The starting design is a 70-residue minibinder with two helices, set against a bacterial SnoaL-like domain-containing protein. Every structure and binding outcome here is a prediction drawn from models of the complex, not a measurement.

Target: MDEFRDATDGPAAVVTEFLTAFFSGEIDRARSLVADDFTFRAPLVGAAATKEAYFAGAAEKVQFVRGMRILRQWQDGPAGEVSSVYELDVETPAGSDSLLMGEWHRVRERLLASTVMIFDTGARAAQLLGGALAAQHA

Starting design: SPSKKELTRQFIAFLMLKDALRIELVNLEIELKKSEDEEEKEKLRKKIEKLKEKMEKLIEKMAEIMKKAQ

Structure prediction before any mutation:
């Protein structure tokens, strides 16, 4: 049985290489790890989107990233599934912060086939409500 | 007046929203190019224009936050 592999050669290794490349700004390398029929879902995005849509915003997004640390990661090797919880350190013109991210990937033939992203958009809800929530926390 | 930490969070939230709107815009532009129905194309063009307007207003809000954070 040649399906059994250690963690460094399973689908999690593909995801780790992708996250490392993407958030270090190696966009061409990150793109090469993604299948052409890739789909993704993210908060605030109404429908599953394509590889083209995912990478259209990549340069803008990564310009503010200063570090990425994987906190926990799990995989189901036979299913090709990986779940990751990681932190992004960001430095923006308005200030610096750290963001907690969750992502669930499906990997097929050593390429990312799909991604579901999970992150908190609560501060954005406060902005849409005219700052009512922000006033409560002041 | 919001603290600098609150301004940072607001900026990041608007950046996330801007990214989501860009993703939606790319999807709509792909659908527009695929469409062979002129009525559907006109509906898509209107959605695209509305989305671009939202992005312009968002960019203005982000610029305001940057100014306040300085």
């Amino acid at each position: 049985m040649d399906e059994f592999r250690d963690a460094t050669d399973g689908p999690a290794a593909v995801v780790t290489e992708f996250l490392t490349a993407f958030f270090s700004g190696e966009i061409d390398r990150a793109r090469s790890l993604v299948a052409d029929d890739f789909t993704f879902r993210a908060p605030l995005v109404g429908a599953a989107a394509t590889k083209e849509a995912y990478f259209a915003g990549a340069a803008e997004k990564v310009q503010f990233v200063r570090g990425m640390r994987i906190l926990r990661q799990w995989q189901d090797g036979p299913a090709g599934e990986v779940s990751s919880v990681y932190e992004l350190d960001v430095e923006t013109p308005a200030g610096s912060d750290s963001l907690l991210m969750g992502e669930w990937h499906r990997v097929r033939e050593r390429l990312l086939a799909s991604t579901v992203m999970i992150f908190d958009t609560g501060a954005r809800a406060a902005q849409l409500l005219g700052g009512a929530l922000a006033a409560q926390h002041a | 007046s919001p603290s600098k930490k609150e301004l940072t969070r607001q900026f990041i939230a608007f950046l996330m929203l801007k990214d989501a709107l860009r993703i939606e815009l790319v999807n709509l532009e792909i659908e527009l190019k695929k469409s062979e129905d002129e009525e559907e194309k006109e509906k898509l063009r209107k959605k695209i224009e509305k989305l671009k307007e939202k992005m312009e207003k968002l960019i203005e809000k982000m610029a305001e936050i940057m100014k306040k954070a300085q």

The binder's first helix makes most of the interface. Its Phe11 lies against the target's Thr92, Pro93 and Ala94, while its Ile12, Leu15, Met16 and Ile23 meet hydrophobic patches. Binder Lys18 and Arg22 form salt bridges with target Glu60, and binder Asp19 with target Lys61. The second helix reaches target Pro93 and Ala94 through Met66 and Ala69.

## Mutant 1: positions 11 and 20

Changing phenylalanine 11 to isoleucine and alanine 20 to glycine leaves the prediction about level with the starting design, which remains the current lead. Ile11 keeps the target's Thr92 and trades Pro93 and Ala94 for Phe64. Gly20 gives up target Leu44 and only grazes Val45. The binder also repositions, so gains and losses may cancel.

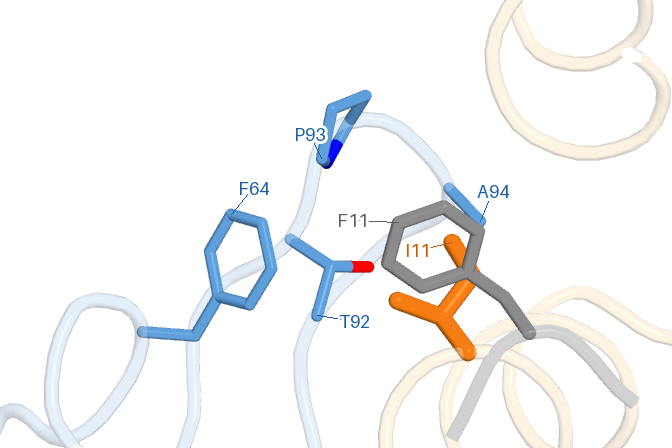
Phenylalanine 11 to isoleucine near target Phe64, Thr92, Pro93 and Ala94, with the old side chain gray, the new one orange and target residues blue. Dashes in these pictures mark polar contacts in a single prediction; the text goes by what most predictions agree on, which may be fewer bonds.

## Mutant 2: positions 6 and 23

Glutamate 6 to phenylalanine with isoleucine 23 to tyrosine is predicted to destabilize the complex. Phe6 only brushes the target's Arg124. Tyr23 keeps target Val45 and Ala53 and adds Ala49, but loses Phe40. A rigid ring may fit that patch poorly, though neither mutation is tested alone.

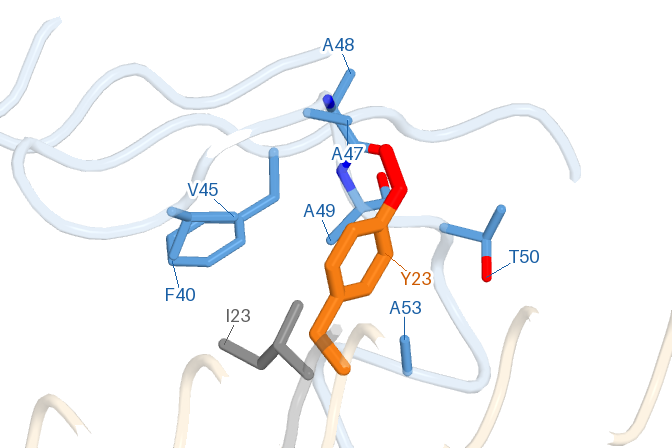
Isoleucine 23 to tyrosine near target Phe40, Val45, Ala49 and Ala53.

## Mutant 3: position 17

Leucine 17 to glutamine comes out ahead in the prediction and becomes the current lead. Both side chains rest against the target's Leu44, so the contacts do not explain the gain. An amide may simply suit a partly exposed position.

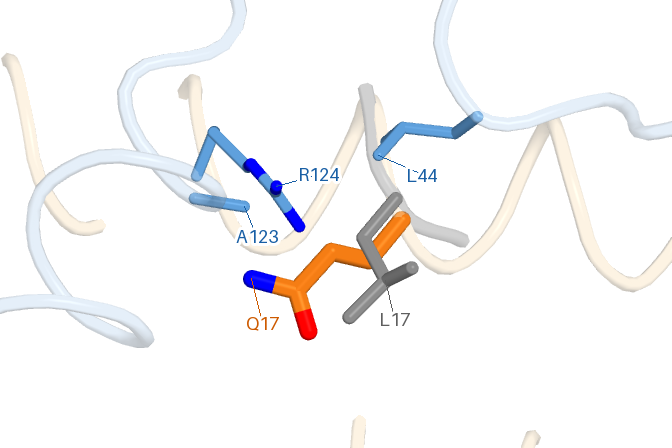
Leucine 17 to glutamine near target Leu44, Ala123 and Arg124.

## Mutant 4: position 30

With isoleucine 30 changed to glutamate, the design falls behind in the prediction. Ile30, late in the first helix, leans on the target's Glu52, whereas Glu30 finds no stable partner. The binder shifts and its Arg22 loses the salt bridge to target Glu60. Repulsion from Glu52 could contribute in this particular arrangement.

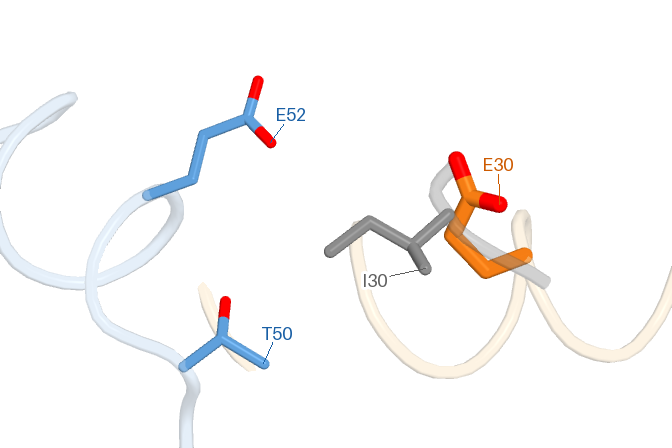
Isoleucine 30 to glutamate near target Thr50 and Glu52.

## Mutant 5: positions 6 and 9

Glutamate 6 to aspartate and arginine 9 to glutamine make no clear difference to the prediction. Neither acid at position 6 engages the target consistently. Arg9 forms a salt bridge with target Asp97, which neutral Gln9 hardly reaches, suggesting that this pairing is dispensable.

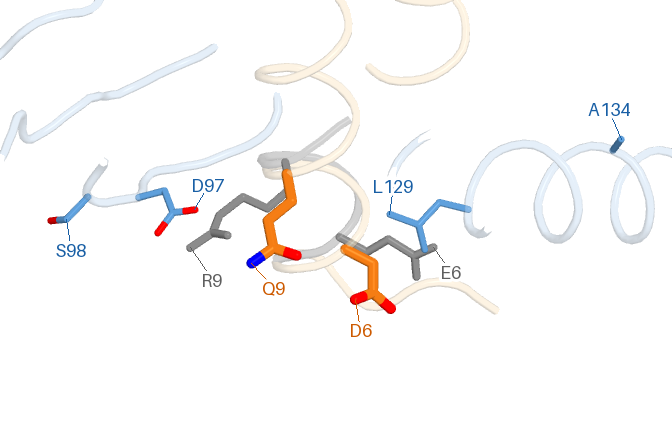
Arginine 9 to glutamine and glutamate 6 to aspartate near target Asp97, Ser98 and Leu129.

## Mutant 6: positions 11 and 66

Phenylalanine 11 to tryptophan together with methionine 66 to glutamate is predicted to stabilize the complex, and both join Gln17 in the current lead. The larger ring of Trp11 retains the target's Thr92, Pro93 and Ala94 while extending to Phe64. On the second helix, Glu66 meets target Pro93 as methionine does. The wider aromatic coverage is a plausible cause, but the two effects are not separated.

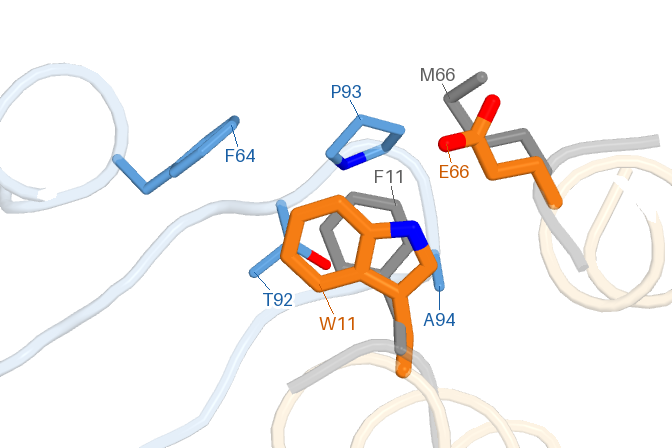
Phenylalanine 11 to tryptophan and methionine 66 to glutamate near target Phe64, Thr92, Pro93 and Ala94.

## Mutant 7: position 20

Alanine 20 to phenylalanine comes out far behind in the prediction. Ala20, midway along the first helix, touches only the target's Leu44. The ring adds Phe40, Ala42, Val45, Met117 and Phe119, yet binder Met16 loses target Thr121 and binder Ile23 loses target Val45. The extra contacts probably reflect crowding that disturbs the neighbors' fit.

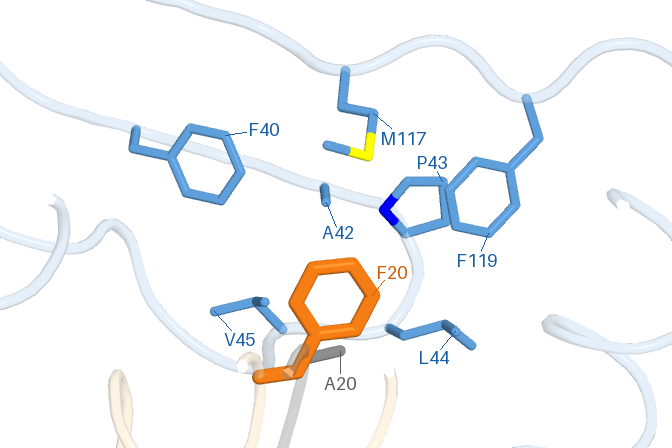
Alanine 20 to phenylalanine among target Phe40, Ala42, Leu44, Val45, Met117 and Phe119.

## Mutant 8: position 10

The prediction is essentially unmoved by glutamine 10 to methionine, and the current lead stands. Gln10 has no lasting partner, while Met10 reaches Ala126 and Leu129 on a target helix, and binder Glu6 also meets Leu129. Methionine suits that nonpolar surface chemically, but brings no evident advantage alone.

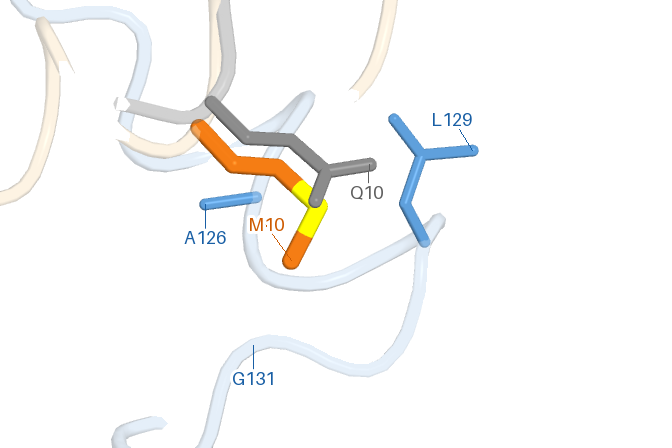
Glutamine 10 to methionine near target Ala126 and Leu129.

## Mutant 9: positions 11, 13 and 16

Tryptophan 11 to leucine, alanine 13 to asparagine and methionine 16 to isoleucine finish about even with the current lead in the prediction. Leu11 retains only the target's Thr92, and Asn13 loosens the contact with target Gly122. Ile16 keeps target Phe119 and Thr121 and adds Leu99, possibly compensating. Tryptophan thus appears replaceable in this combination.

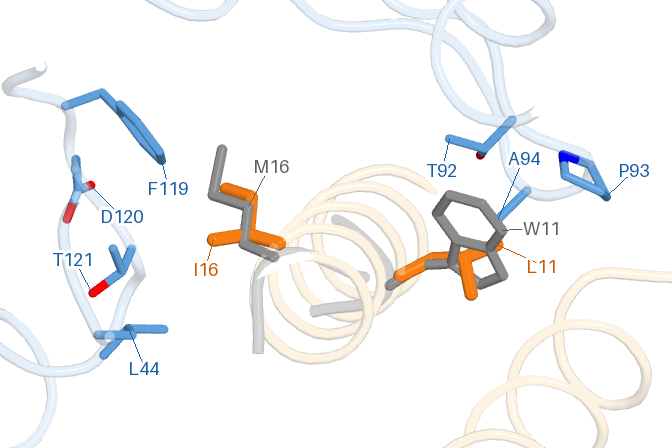
Methionine 16 to isoleucine and tryptophan 11 to leucine near target Thr92, Pro93, Phe119 and Thr121.

## Mutant 10: positions 16 and 30

Pairing methionine 16 to phenylalanine with isoleucine 30 to glutamate has little predicted effect. Phe16 covers the same target residues as methionine, Phe119 and Thr121. Glu30 again lacks a partner, but Ile30 now only skims target Thr50 and Glu52, so there may be less to lose than in mutant 4.

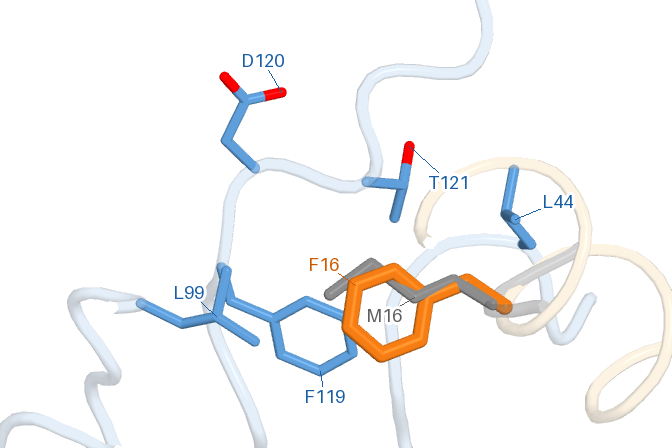
Methionine 16 to phenylalanine near target Leu99, Phe119 and Thr121.

## Mutant 11: positions 12, 20 and 22

Isoleucine 12 to alanine, alanine 20 to valine and arginine 22 to glutamate are together predicted to destabilize the complex. Ala12 keeps the target's Leu99 but loses Thr92, and Val20 moves from target Leu44 to Ala42 and Phe119. Glu22 touches target Lys61 but cannot pair with the like-charged Glu60. The binder settles differently, and its Lys18 also loses Glu60. Any of the mutations could contribute.

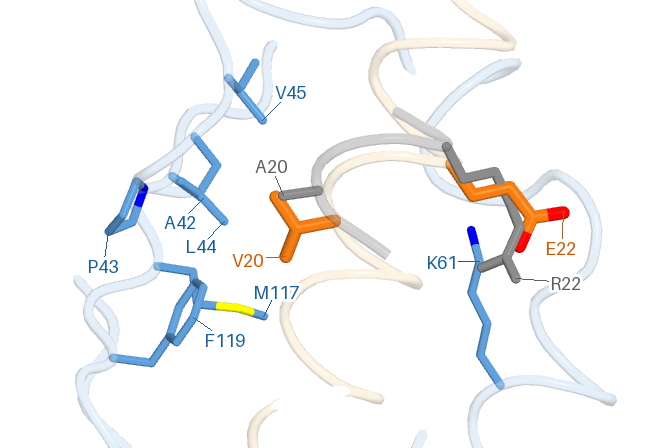
Alanine 20 to valine and arginine 22 to glutamate near target Ala42, Leu44, Lys61 and Phe119.

## Mutant 12: position 20

On its own, alanine 20 to valine is predicted to destabilize the complex severely. Val20 keeps the target's Leu44 and adds Val45, so lost contacts are not the explanation. As with phenylalanine, space seems limiting, and valine's branching is also less favorable in a helix. The repositioning in mutant 11 may soften that cost.

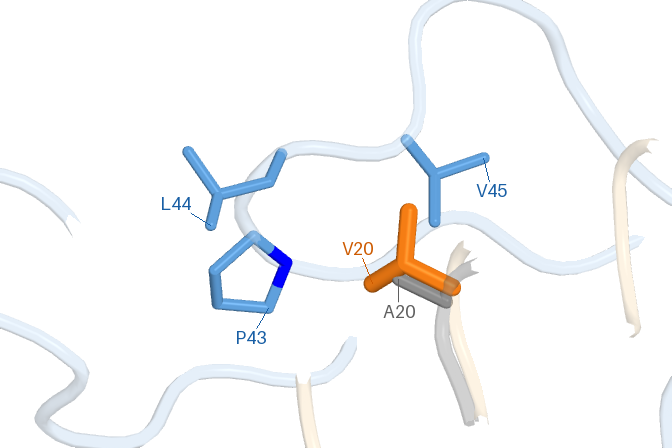
Alanine 20 to valine against target Pro43, Leu44 and Val45.

## Mutant 13: positions 17, 23 and 66

Glutamine 17 to leucine, isoleucine 23 to methionine and glutamate 66 to alanine yield a predicted tie with the current lead. Leu17 meets the target's Leu44 and Leu129, where Gln17 only brushes Leu44 and Ala126. Met23 holds target Phe40 and exchanges Val45 for Ala49, Ala53 and Tyr54. Ala66 still touches target Pro93. Neither Gln17 nor Glu66 looks essential in this setting.

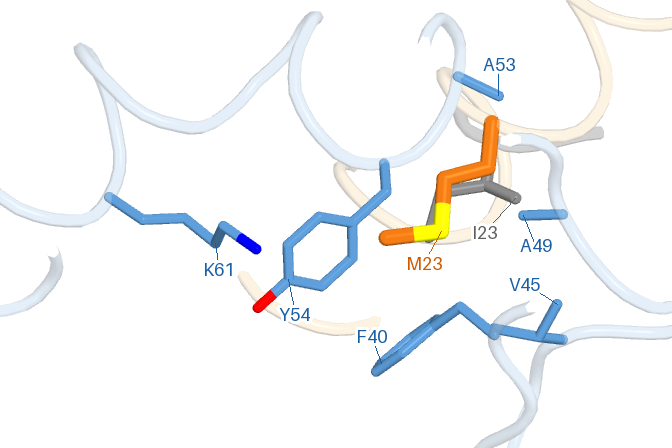
Isoleucine 23 to methionine near target Phe40, Val45, Ala49, Ala53 and Tyr54.

## Mutant 14: positions 14 and 23

Phenylalanine 14 to tyrosine with isoleucine 23 to methionine comes out neither ahead nor behind in the prediction. Neither ring at position 14 engages the target steadily. Met23 keeps target Phe40 and Val45 and extends to Ala49, Ala53 and Tyr54. A flexible hydrophobic chain seems acceptable here, without clear benefit from its reach.

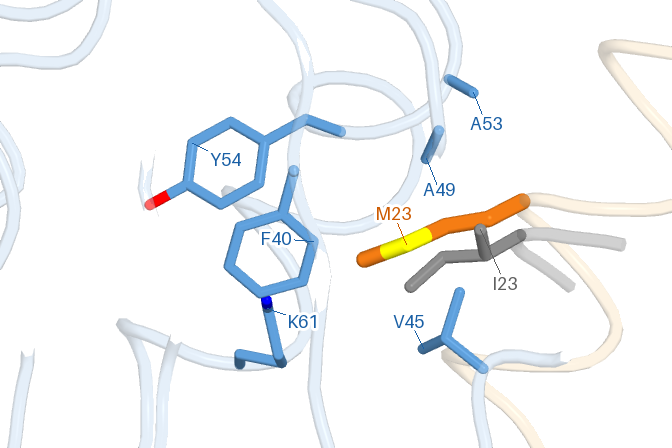
Isoleucine 23 to methionine among target Phe40, Val45, Ala49, Ala53 and Tyr54.

## Mutant 15: positions 16, 20 and 22

Methionine 16 to tyrosine, alanine 20 to tyrosine and arginine 22 to histidine put the design far behind in the prediction. Tyr16 leaves the target's Phe119 and Thr121 for Leu99, Asp120 and Ala123. Tyr20 presses against target Ala42, Leu44 and Val45. His22 keeps target Ala56 but loses Gly57 and the Glu60 salt bridge. Bulk at position 20 is a likely contributor, given mutants 7 and 12.

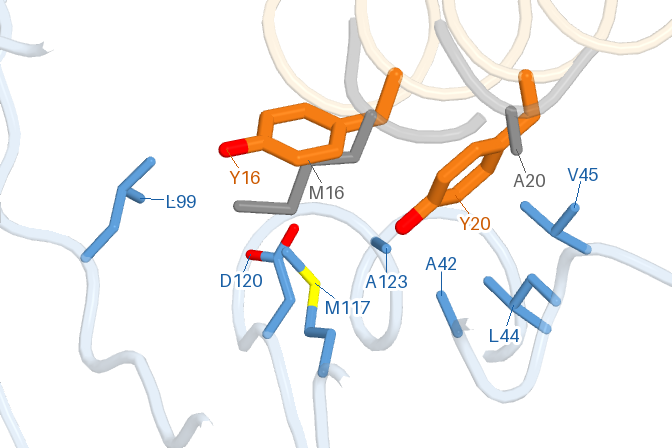
Methionine 16 to tyrosine and alanine 20 to tyrosine near target Ala42, Leu44, Val45, Leu99 and Asp120.

## Mutant 16: positions 10, 27 and 30

Glutamine 10 to methionine, asparagine 27 to methionine and isoleucine 30 to glutamate are predicted to stabilize the complex, and all three enter the current lead. Met10 lies along the target's Ala126, Leu129 and Leu133. Met27 settles against target Ala49 and Thr50, which Asn27 only grazes, and Glu30 now forms a hydrogen bond with Thr50. Neither Met10 nor Glu30 helps alone in earlier mutants, so the gain may come from Met27 or from the combination.

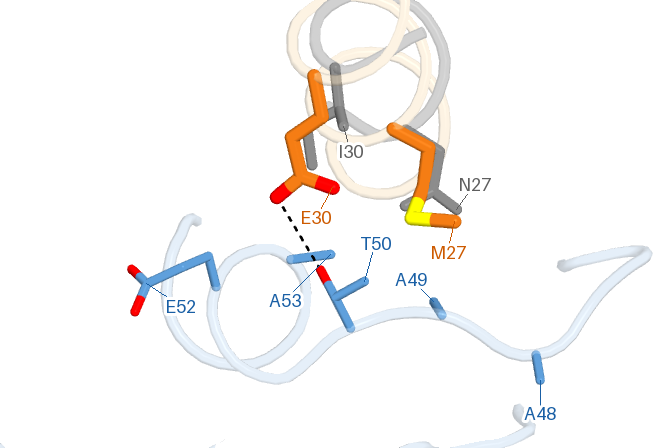
Asparagine 27 to methionine and isoleucine 30 to glutamate near target Ala49, Thr50 and Glu52.

## The final design

Mutant 16 is the best design overall, far ahead of the start in the prediction and with a confidently modeled interface. It carries Met10, Trp11, Gln17, Met27, Glu30 and Glu66.

Final design: SPSKKELTRMWIAFLMQKDALRIELVMLEEELKKSEDEEEKEKLRKKIEKLKEKMEKLIEKMAEIEKKAQ

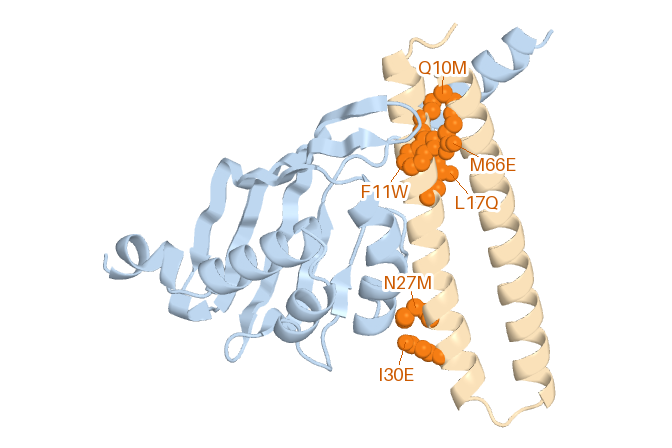
The final complex, with the target pale blue, the binder pale orange and side chains that differ from the start as orange spheres.

## What the target wants

The predictions favor a long helix with a hydrophobic face and a small residue at binder position 20, beside target Leu44. Alanine fits there and glycine is tolerated in combination, while every mutant with valine or an aromatic ring comes out behind.

Elsewhere that face accepts larger nonpolar side chains: tryptophan at binder position 11 spanning target Phe64 and Thr92 to Ala94, methionine, isoleucine or phenylalanine at 16 against target Phe119, and isoleucine or methionine at 23 against target Phe40. Binder Ile12 and Leu15 complete it. The predictions also favor glutamine at binder position 17, at least in the starting context, and methionines at 10 and 27 together with glutamate at 30.

Binder Lys18, Asp19 and Arg22 complement target Glu60 and Lys61 and seem worth keeping, although none is mutated alone. Above all, the predictions argue against bulk at position 20 and against treating extra contacts as evidence of a better fit.